# Tuning a nanobody against ribosome-binding factor A

We start with a 113-residue nanobody sitting on a loop-rich face of bacterial ribosome-binding factor A. Every verdict on binding comes from a prediction about the interface, and the structures too are computed rather than measured.

Target: MTHEEIKRHRTESILKEIIPEALGSLSDERINGLTVTDVICSKGRSDAKVYLDKSFLTPKEQGEALRQLRTVAGYIQNHCKQTEGWFKAPRFVFEFDEQPEHQSKMEDLFKQIASRNKGEENSDES

Starting nanobody: QVQLQESGGGLVQAGGSLRLSCAASGNTSRIYIMGWYRQAPGKEREFVAAIRRSGSANYADSVKGRFTISRDNAKNTVYLQMNSLKPEDTAVYYCASNGREYWGQGTQVTVSS

Folding the sequences together gives this model.
């Protein structure tokens, strides 16, 4: 794994954690309960595609959320920059996650419940 | 950290009713949406219903008119009233918060024909 790939994956992992925190600080119920399923940074980390869990939202609510997210994207970017002390944070493009591999996160939860205490493994799927 | 605990599952005849409960504990100040998924053996998990703090609720088409989700914000508890149950409603029902951020351990619902 190259140095650039390591930095990109670290940035993606950090953003998965702090973007929901930034959203949760807002009073807007269209977006404050959204969670992130994945973050994909561009090479050089100038842009990041942020995938959101659509599970609790109708298509109409998804559209409303995306419009509001575009309005607050700069706030979220600055929050991430300030929280991490970065000189520059990626620009965010928000999408709702249409990919079926998020079924595997549910299956990992089943495994944890069946065994005992939590392990790791929920975020690094190939 | 949030813990979710489901209760109320069981065996019921087709046409019957059950009421599921899910209590949230821990750092609940950031829980905005609570809801239910279900998974039958050999099937993909599916969304059932969700409710916001405001009381605004969404339902899967397969349960509309039969299931009602409600919420007691003071107790950090959501309820799923399941009426007119069908054998195809047989599944493990999971409580979740903010989409799929936190999960309960599940409660079995079995609807016999």
């Amino acid at each position: 794994m190259t140095h650039e790939e390591i930095k990109r994956h670290r940035t993606e992992s950090i953003l998965k954690e702090i973007i929901p925190e930034a959203l949760g600080s807002l009073s807007d119920e269209r977006i404050n309960g959204l969670t992130v399923t994945d973050v994909i940074c561009s090479k050089g980390r100038s842009d990041a595609k942020v995938y959101l869990d659509k599970s609790f939202l109708t298509p109409k609510e998804q559209g409303e959320a995306l419009r509001q997210l575009r309005t607050v994207a700069g706030y979220i970017q600055n929050h991430c920059k300030q929280t991490e002390g970065w000189f520059k944070a990626p620009r965010f493009v928000f999408e709702f996650d249409e990919q079926p591999e998020h079924q595997s996160k549910m299956e990992d939860l089943f495994k944890q419940i069946a065994s005992r205490n939590k392990g790791e493994e929920n975020s690094d799927e190939s | 950290q949030v813990q979710l605990q489901e209760s109320g599952g069981g065996l019921v005849q087709a046409g019957g009713s059950l009421r599921l409960s899910c209590a949230a504990s821990g750092n609940t100040s950031r829980i905005y949406i609570m809801g239910w998924y279900r998974q039958a053996p050999g099937k993909e998990r599916e969304f059932v219903a969700a409710i916001r703090r405001s009381g605004s609720a969404n339902y899967a088409d397969s349960v509309k008119g039969r299931f009602t989700i409600s919420r007691d914000n003071a107790k950090n508890t959501v309820y799923l009233q399941m009426n007119s149950l069908k054998p195809e409603d047989t599944a493990v029902y999971y409580c979740a918060s903010n989409g799929r951020e936190y999960w309960g351990q599940g409660t079995q619902v079995t609807v016999s024909s």

Numbering runs sequentially along each chain, with no antibody scheme. The nanobody gathers I33, Y37, F47 and A50 around the target's F56 ring. From CDR2, R52, S54 and N58 make polar contacts with target E29 and E61. CDR1 rests Y32 against target G24, N32 and G33, while CDR3 lies along target G33, T35 and D53. The framework also reaches the target's C-terminal stretch, from M106 to I113.

## 1. G99D

We first put aspartate at G99 in CDR3, where the glycine grazes target D53 and F56. The modeled complex suggests that this loosens binding relative to the start. No reliable pose emerges, but a carboxylate could both crowd the site and repel D53.

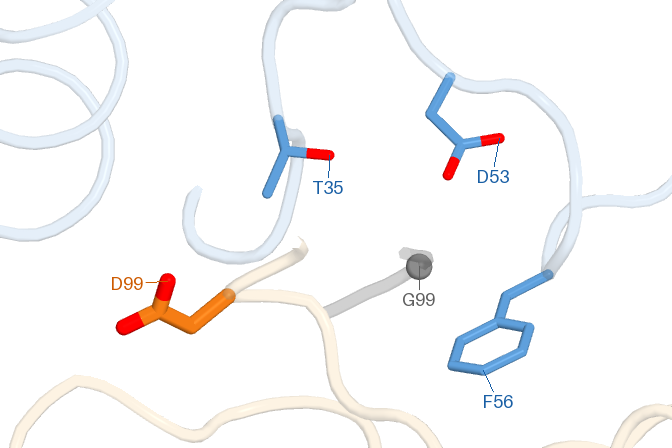
G99D laid onto the earlier pose, with the old residue gray, the new one orange and target T35, D53 and F56 blue. Here and below, any dashes link polar atoms that lie close in one sampled model; only those that persist from model to model count as bonds in the text.

## 2. N98T

Next door, N98 leans on target G33 and becomes threonine. Following this swap, the nanobody is predicted to bind far less tightly. Its placement is too uncertain to read contacts from, though a β-branched residue may suit this loop's shape poorly.

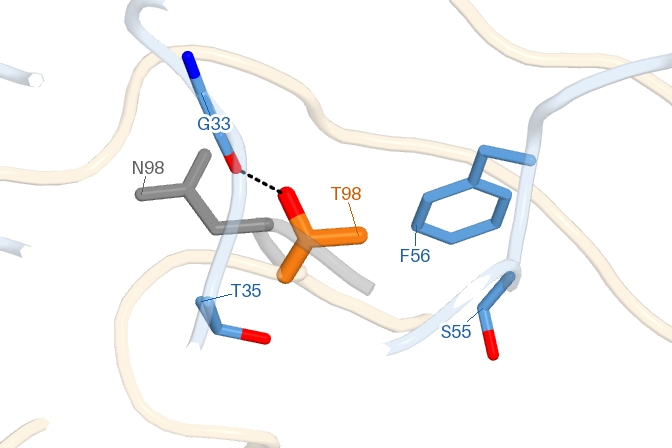
N98T beside target G33, T35, S55 and F56.

## 3. A50G

This swap removes the CDR2 methyl group that touches target F56. The predicted interaction loses a great deal of strength against the working design. There is no dependable pose, but glycine plausibly leaves a gap beside the ring.

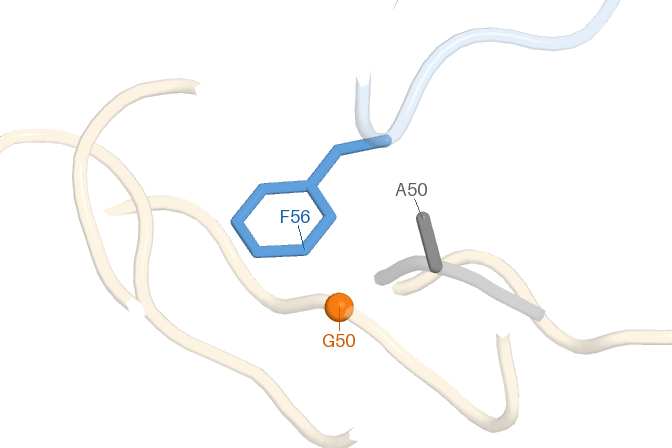
A50G beside target F56.

## 4. A50L

Now the same alanine against target F56 grows into leucine. From what the model says, this likely diminishes binding sharply, again without a settled pose. Taken with the glycine result, it suggests a space that fits about one methyl group.

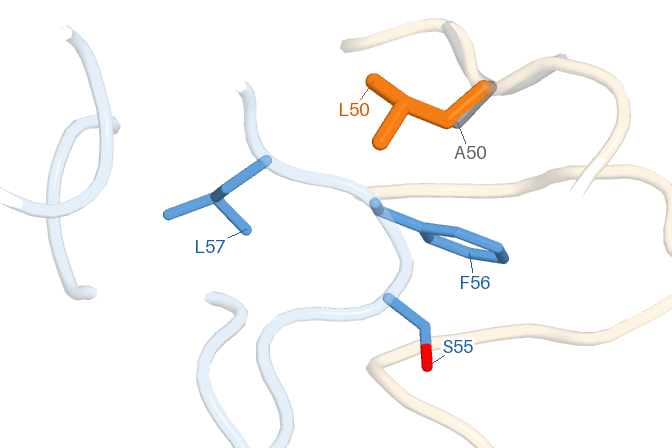
A50L laid onto the earlier pose, near target S55, F56 and L57.

## 5. G99S

Back at G99, which brushes target D53 and F56, we try serine. The predicted verdict is much worse binding, with no trustworthy geometry to inspect. Serine is neutral, so charge alone cannot explain this position; the loop may need glycine's small size or backbone freedom.

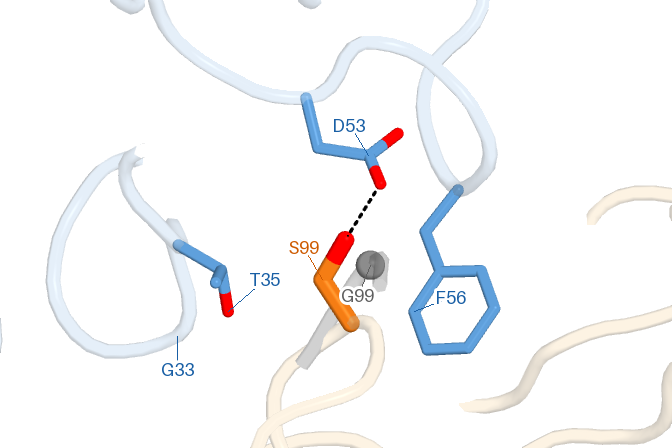
G99S among target G33, T35, D53 and F56.

## 6. Y32K

Lysine replaces Y32, which lies against target G24, N32 and G33 and hydrogen-bonds to the G24 backbone. The modeled complex suggests that this tightens binding, and it becomes the working design.

K32 touches the same residues without the hydrogen bond. The pose shifts, and nanobody N98 leaves target G33. Those contacts don't explain the gain, though a slender, flexible chain may let the nanobody settle more comfortably than a ring does.

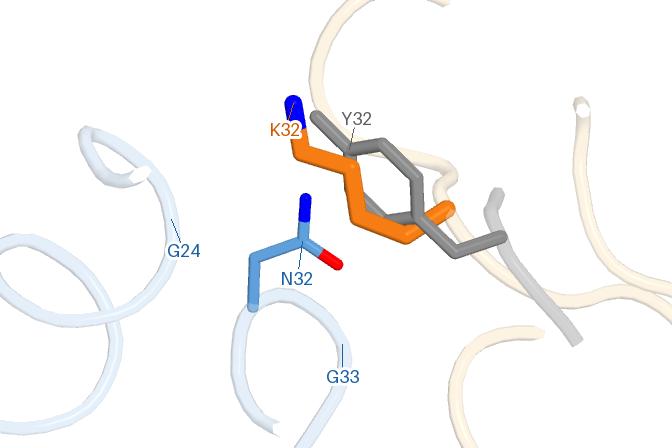
Y32K against target G24, N32 and G33.

## 7. I33Y and R100K

Nanobody I33, which touches target F56, becomes tyrosine, and R100 becomes lysine. In the working design, that arginine holds target D53 through a backbone hydrogen bond and a salt bridge, and also hydrogen-bonds to target S55 and Q103. Following both swaps, the nanobody is expected to bind far less tightly.

In a shifted pose, Y33 spreads over target G33, F56 and L57. K100 keeps the backbone bond and touches target M106, but the other polar links go. Nanobody R52 also loses its bond to the target's E29 backbone. This design alone cannot divide the blame.

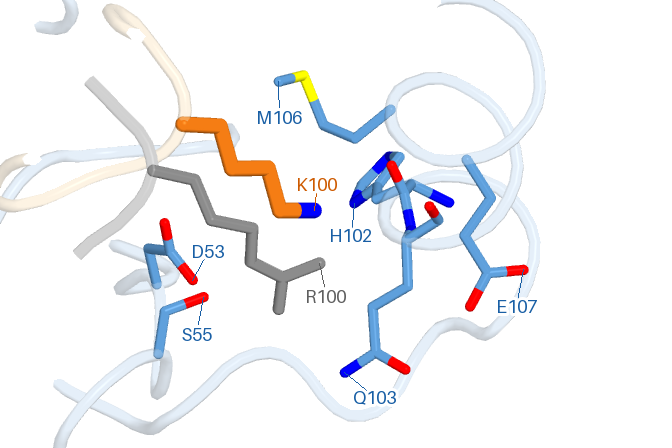
R100K with target D53, S55, Q103 and M106.

## 8. I33Y

Here tyrosine alone replaces the isoleucine against target F56. The predicted interaction loses strength against the working design. Y33 reaches target F56 and L57, but the pose moves and R52 again lets go of the target's E29 backbone. The larger ring probably nudges CDR2 out of position.

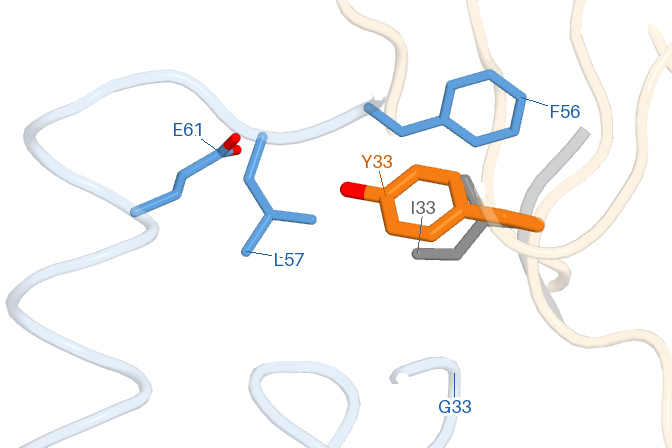
I33Y with target G33, F56, L57 and E61.

## 9. R100K

Now we swap only the arginine that engages target D53, S55 and Q103. From what the model says, this likely has little effect on binding, and the working design stays as it is.

The pose shifts, with K100 keeping the backbone bond to D53 and resting against D53 and S55. Arginine's side-chain bonds therefore look dispensable, and I33Y seems the main liability in their pairing.

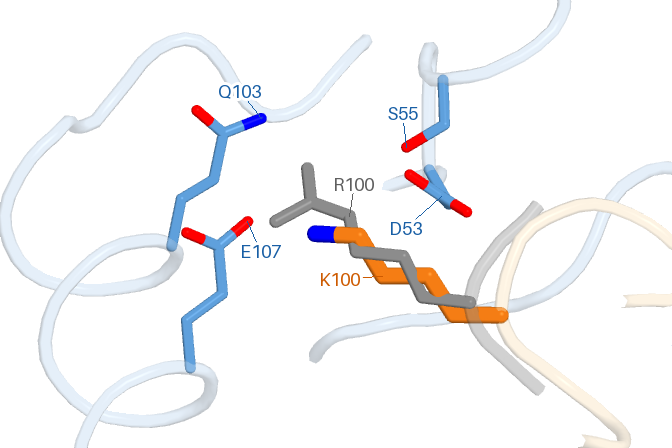
R100K with target D53, S55, Q103 and E107.

## 10. I31V and R100K

This design again replaces the arginine bonded to target D53, S55 and Q103, and also trims I31, a CDR1 residue with no lasting target contact, to valine. The predicted verdict is improved binding, so both swaps join Y32K in the working design.

K100 makes the same contacts as it did alone, and V31 still has no steady partner. The pose adjusts and nanobody N98 regains target G33. Since R100K alone was neutral, valine appears to help indirectly, perhaps through CDR1's shape, though it may need the lysine to do so.

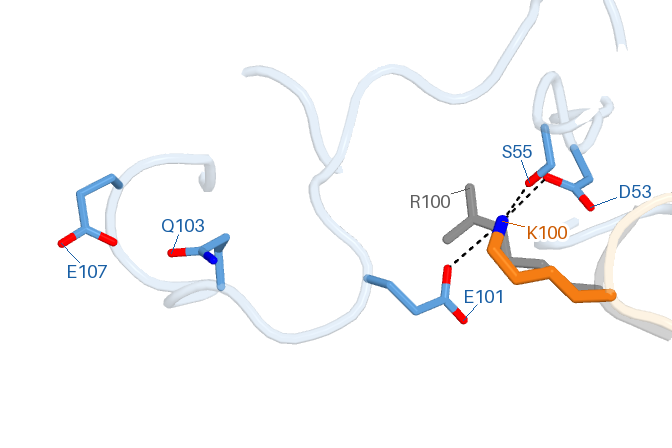
R100K with target D53, S55, E101, Q103 and E107.

## 11. G99S

We revisit serine in the updated working design, where G99 skims target D53, S55 and F56. The modeled complex suggests that this loosens binding greatly.

S99 presses on target D53, and neighboring K100 loses its backbone bond to that residue. A new salt bridge from nanobody R30 to target E21 does not compensate. Even a small side chain seems to obstruct CDR3's close approach.

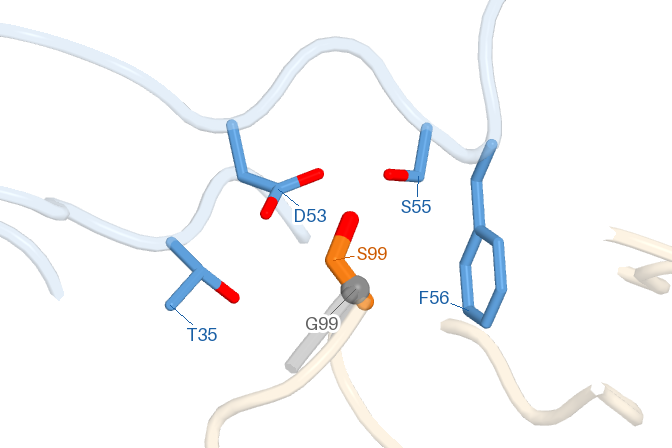
G99S near target T35, D53, S55 and F56, with the old binder laid onto the new pose.

## 12. A96D and N98L

In CDR3, A96 lightly touches target F56 and becomes aspartate, while N98 rests on target G33 and becomes leucine. Following these swaps, the nanobody is predicted to bind far less tightly. No convincing pose results. A charge beside the F56 ring could be costly, as could losing the asparagine, but we cannot separate the two.

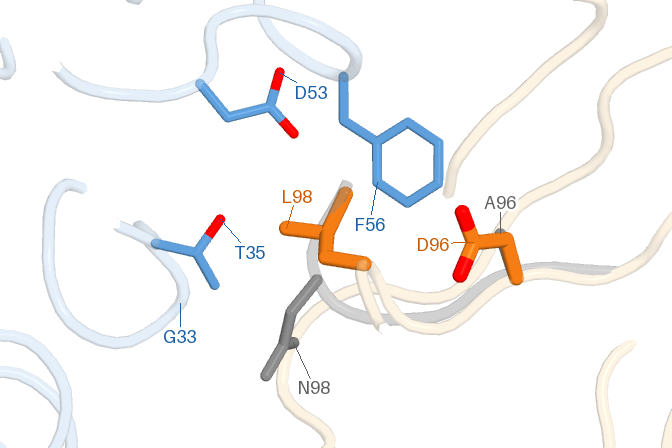
A96D and N98L laid onto the earlier pose, near target G33, T35, D53 and F56.

## 13. G35L

Leucine replaces nanobody G35, which only just reaches target F56. The predicted interaction is much weaker than the working design's.

L35 does contact the ring, but the pose shifts: nanobody Y37 and A50 lose F56, and K32 loses target G33. Nanobody R30 picks up target E21 instead. The leucine probably fills space that the ring needs.

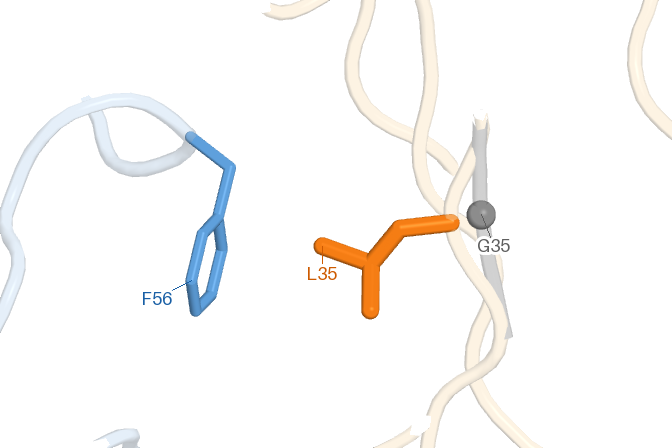
G35L beside target F56, with the old binder laid onto the new pose.

## 14. K32I and N58S

K32, which lies on target G24, N32 and G33 and by now hydrogen-bonds to the G24 backbone, becomes isoleucine. N58, which hydrogen-bonds to target E61 and the F56 backbone, becomes serine. From what the model says, the pair likely diminishes binding severely.

Without a reliable pose, either swap could be responsible. Isoleucine's side chain cannot donate a hydrogen bond, and serine may be too short to reach asparagine's partners.

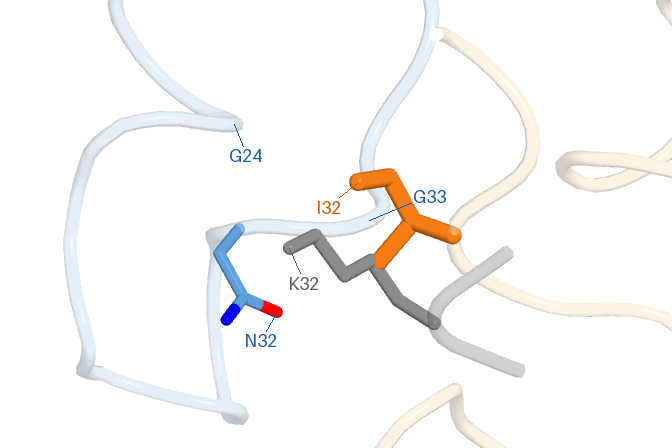
K32I with target G24, N32 and G33.

## 15. R30M

Methionine replaces R30 in CDR1, which makes glancing contact with target P20, G24, N32, L34 and T35. The predicted verdict is much worse binding. M30 finds no steady partner. Such slight contacts hardly explain the drop, though arginine's charge may matter near acidic target residues such as E21.

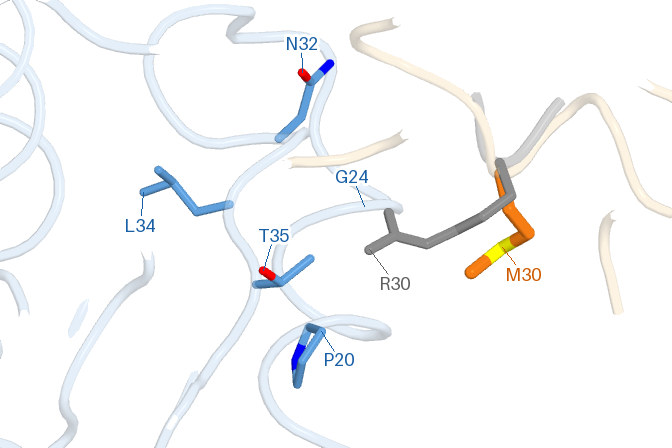
R30M near target P20, G24, N32, L34 and T35.

## 16. K32R

Arginine replaces the lysine that bonds to the target's G24 backbone and lies against G24, N32 and G33. Following this swap, the nanobody is expected to bind far less tightly.

R32 keeps the hydrogen bond and its contacts with target N32 and G33, but no longer nestles against G24. That is a small change for so large a loss. With charge preserved, shape is the likelier cause: the flat guanidinium, like tyrosine's ring, may fit less well than lysine.

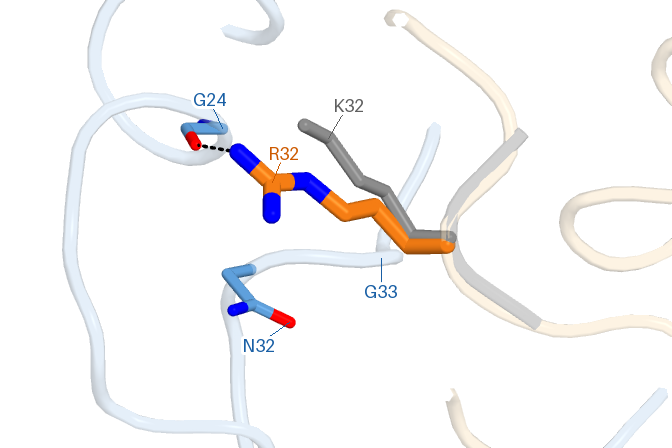
K32R against target G24, N32 and G33, with the old binder laid onto the new pose.

## What this target wants

The best design carries I31V, Y32K and R100K. It is predicted to bind far better than the start, with moderate confidence in the modeled interface.

Final nanobody: QVQLQESGGGLVQAGGSLRLSCAASGNTSRVKIMGWYRQAPGKEREFVAAIRRSGSANYADSVKGRFTISRDNAKNTVYLQMNSLKPEDTAVYYCASNGKEYWGQGTQVTVSS

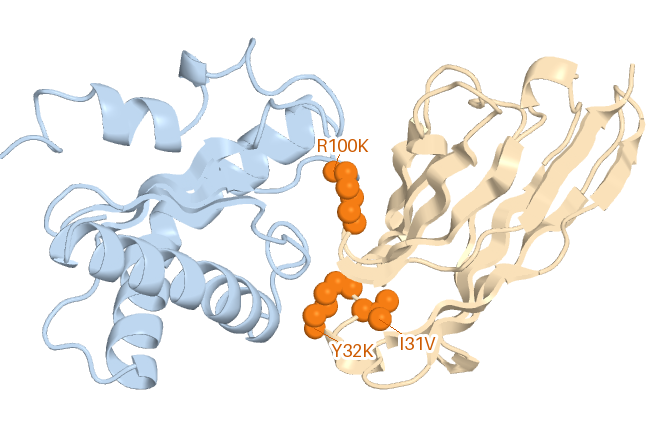
The final complex, with the target pale blue, the nanobody pale orange and the side chains changed by I31V, Y32K and R100K as orange spheres.

The predictions favor a snug hydrophobic pocket for target F56, lined by nanobody I33, Y37, F47 and A50, with G35 leaving room. Beside it, the favored design keeps polar CDR2 contacts: R52, S54 and the R53 backbone engage target E29, while R52 and N58 hold target E61.

In CDR1, the predictions prefer lysine at 32 and arginine at 30, with valine at 31 helping in the company of K100. In CDR3, they favor N98 against target G33, glycine at 99, and a backbone hydrogen bond to target D53 from position 100, where either lysine or arginine serves.

They argue against extra bulk around target F56, removing the A50 methyl, or adding a side chain at 99. On this surface, a new contact seems a poor trade when it displaces the ones already there.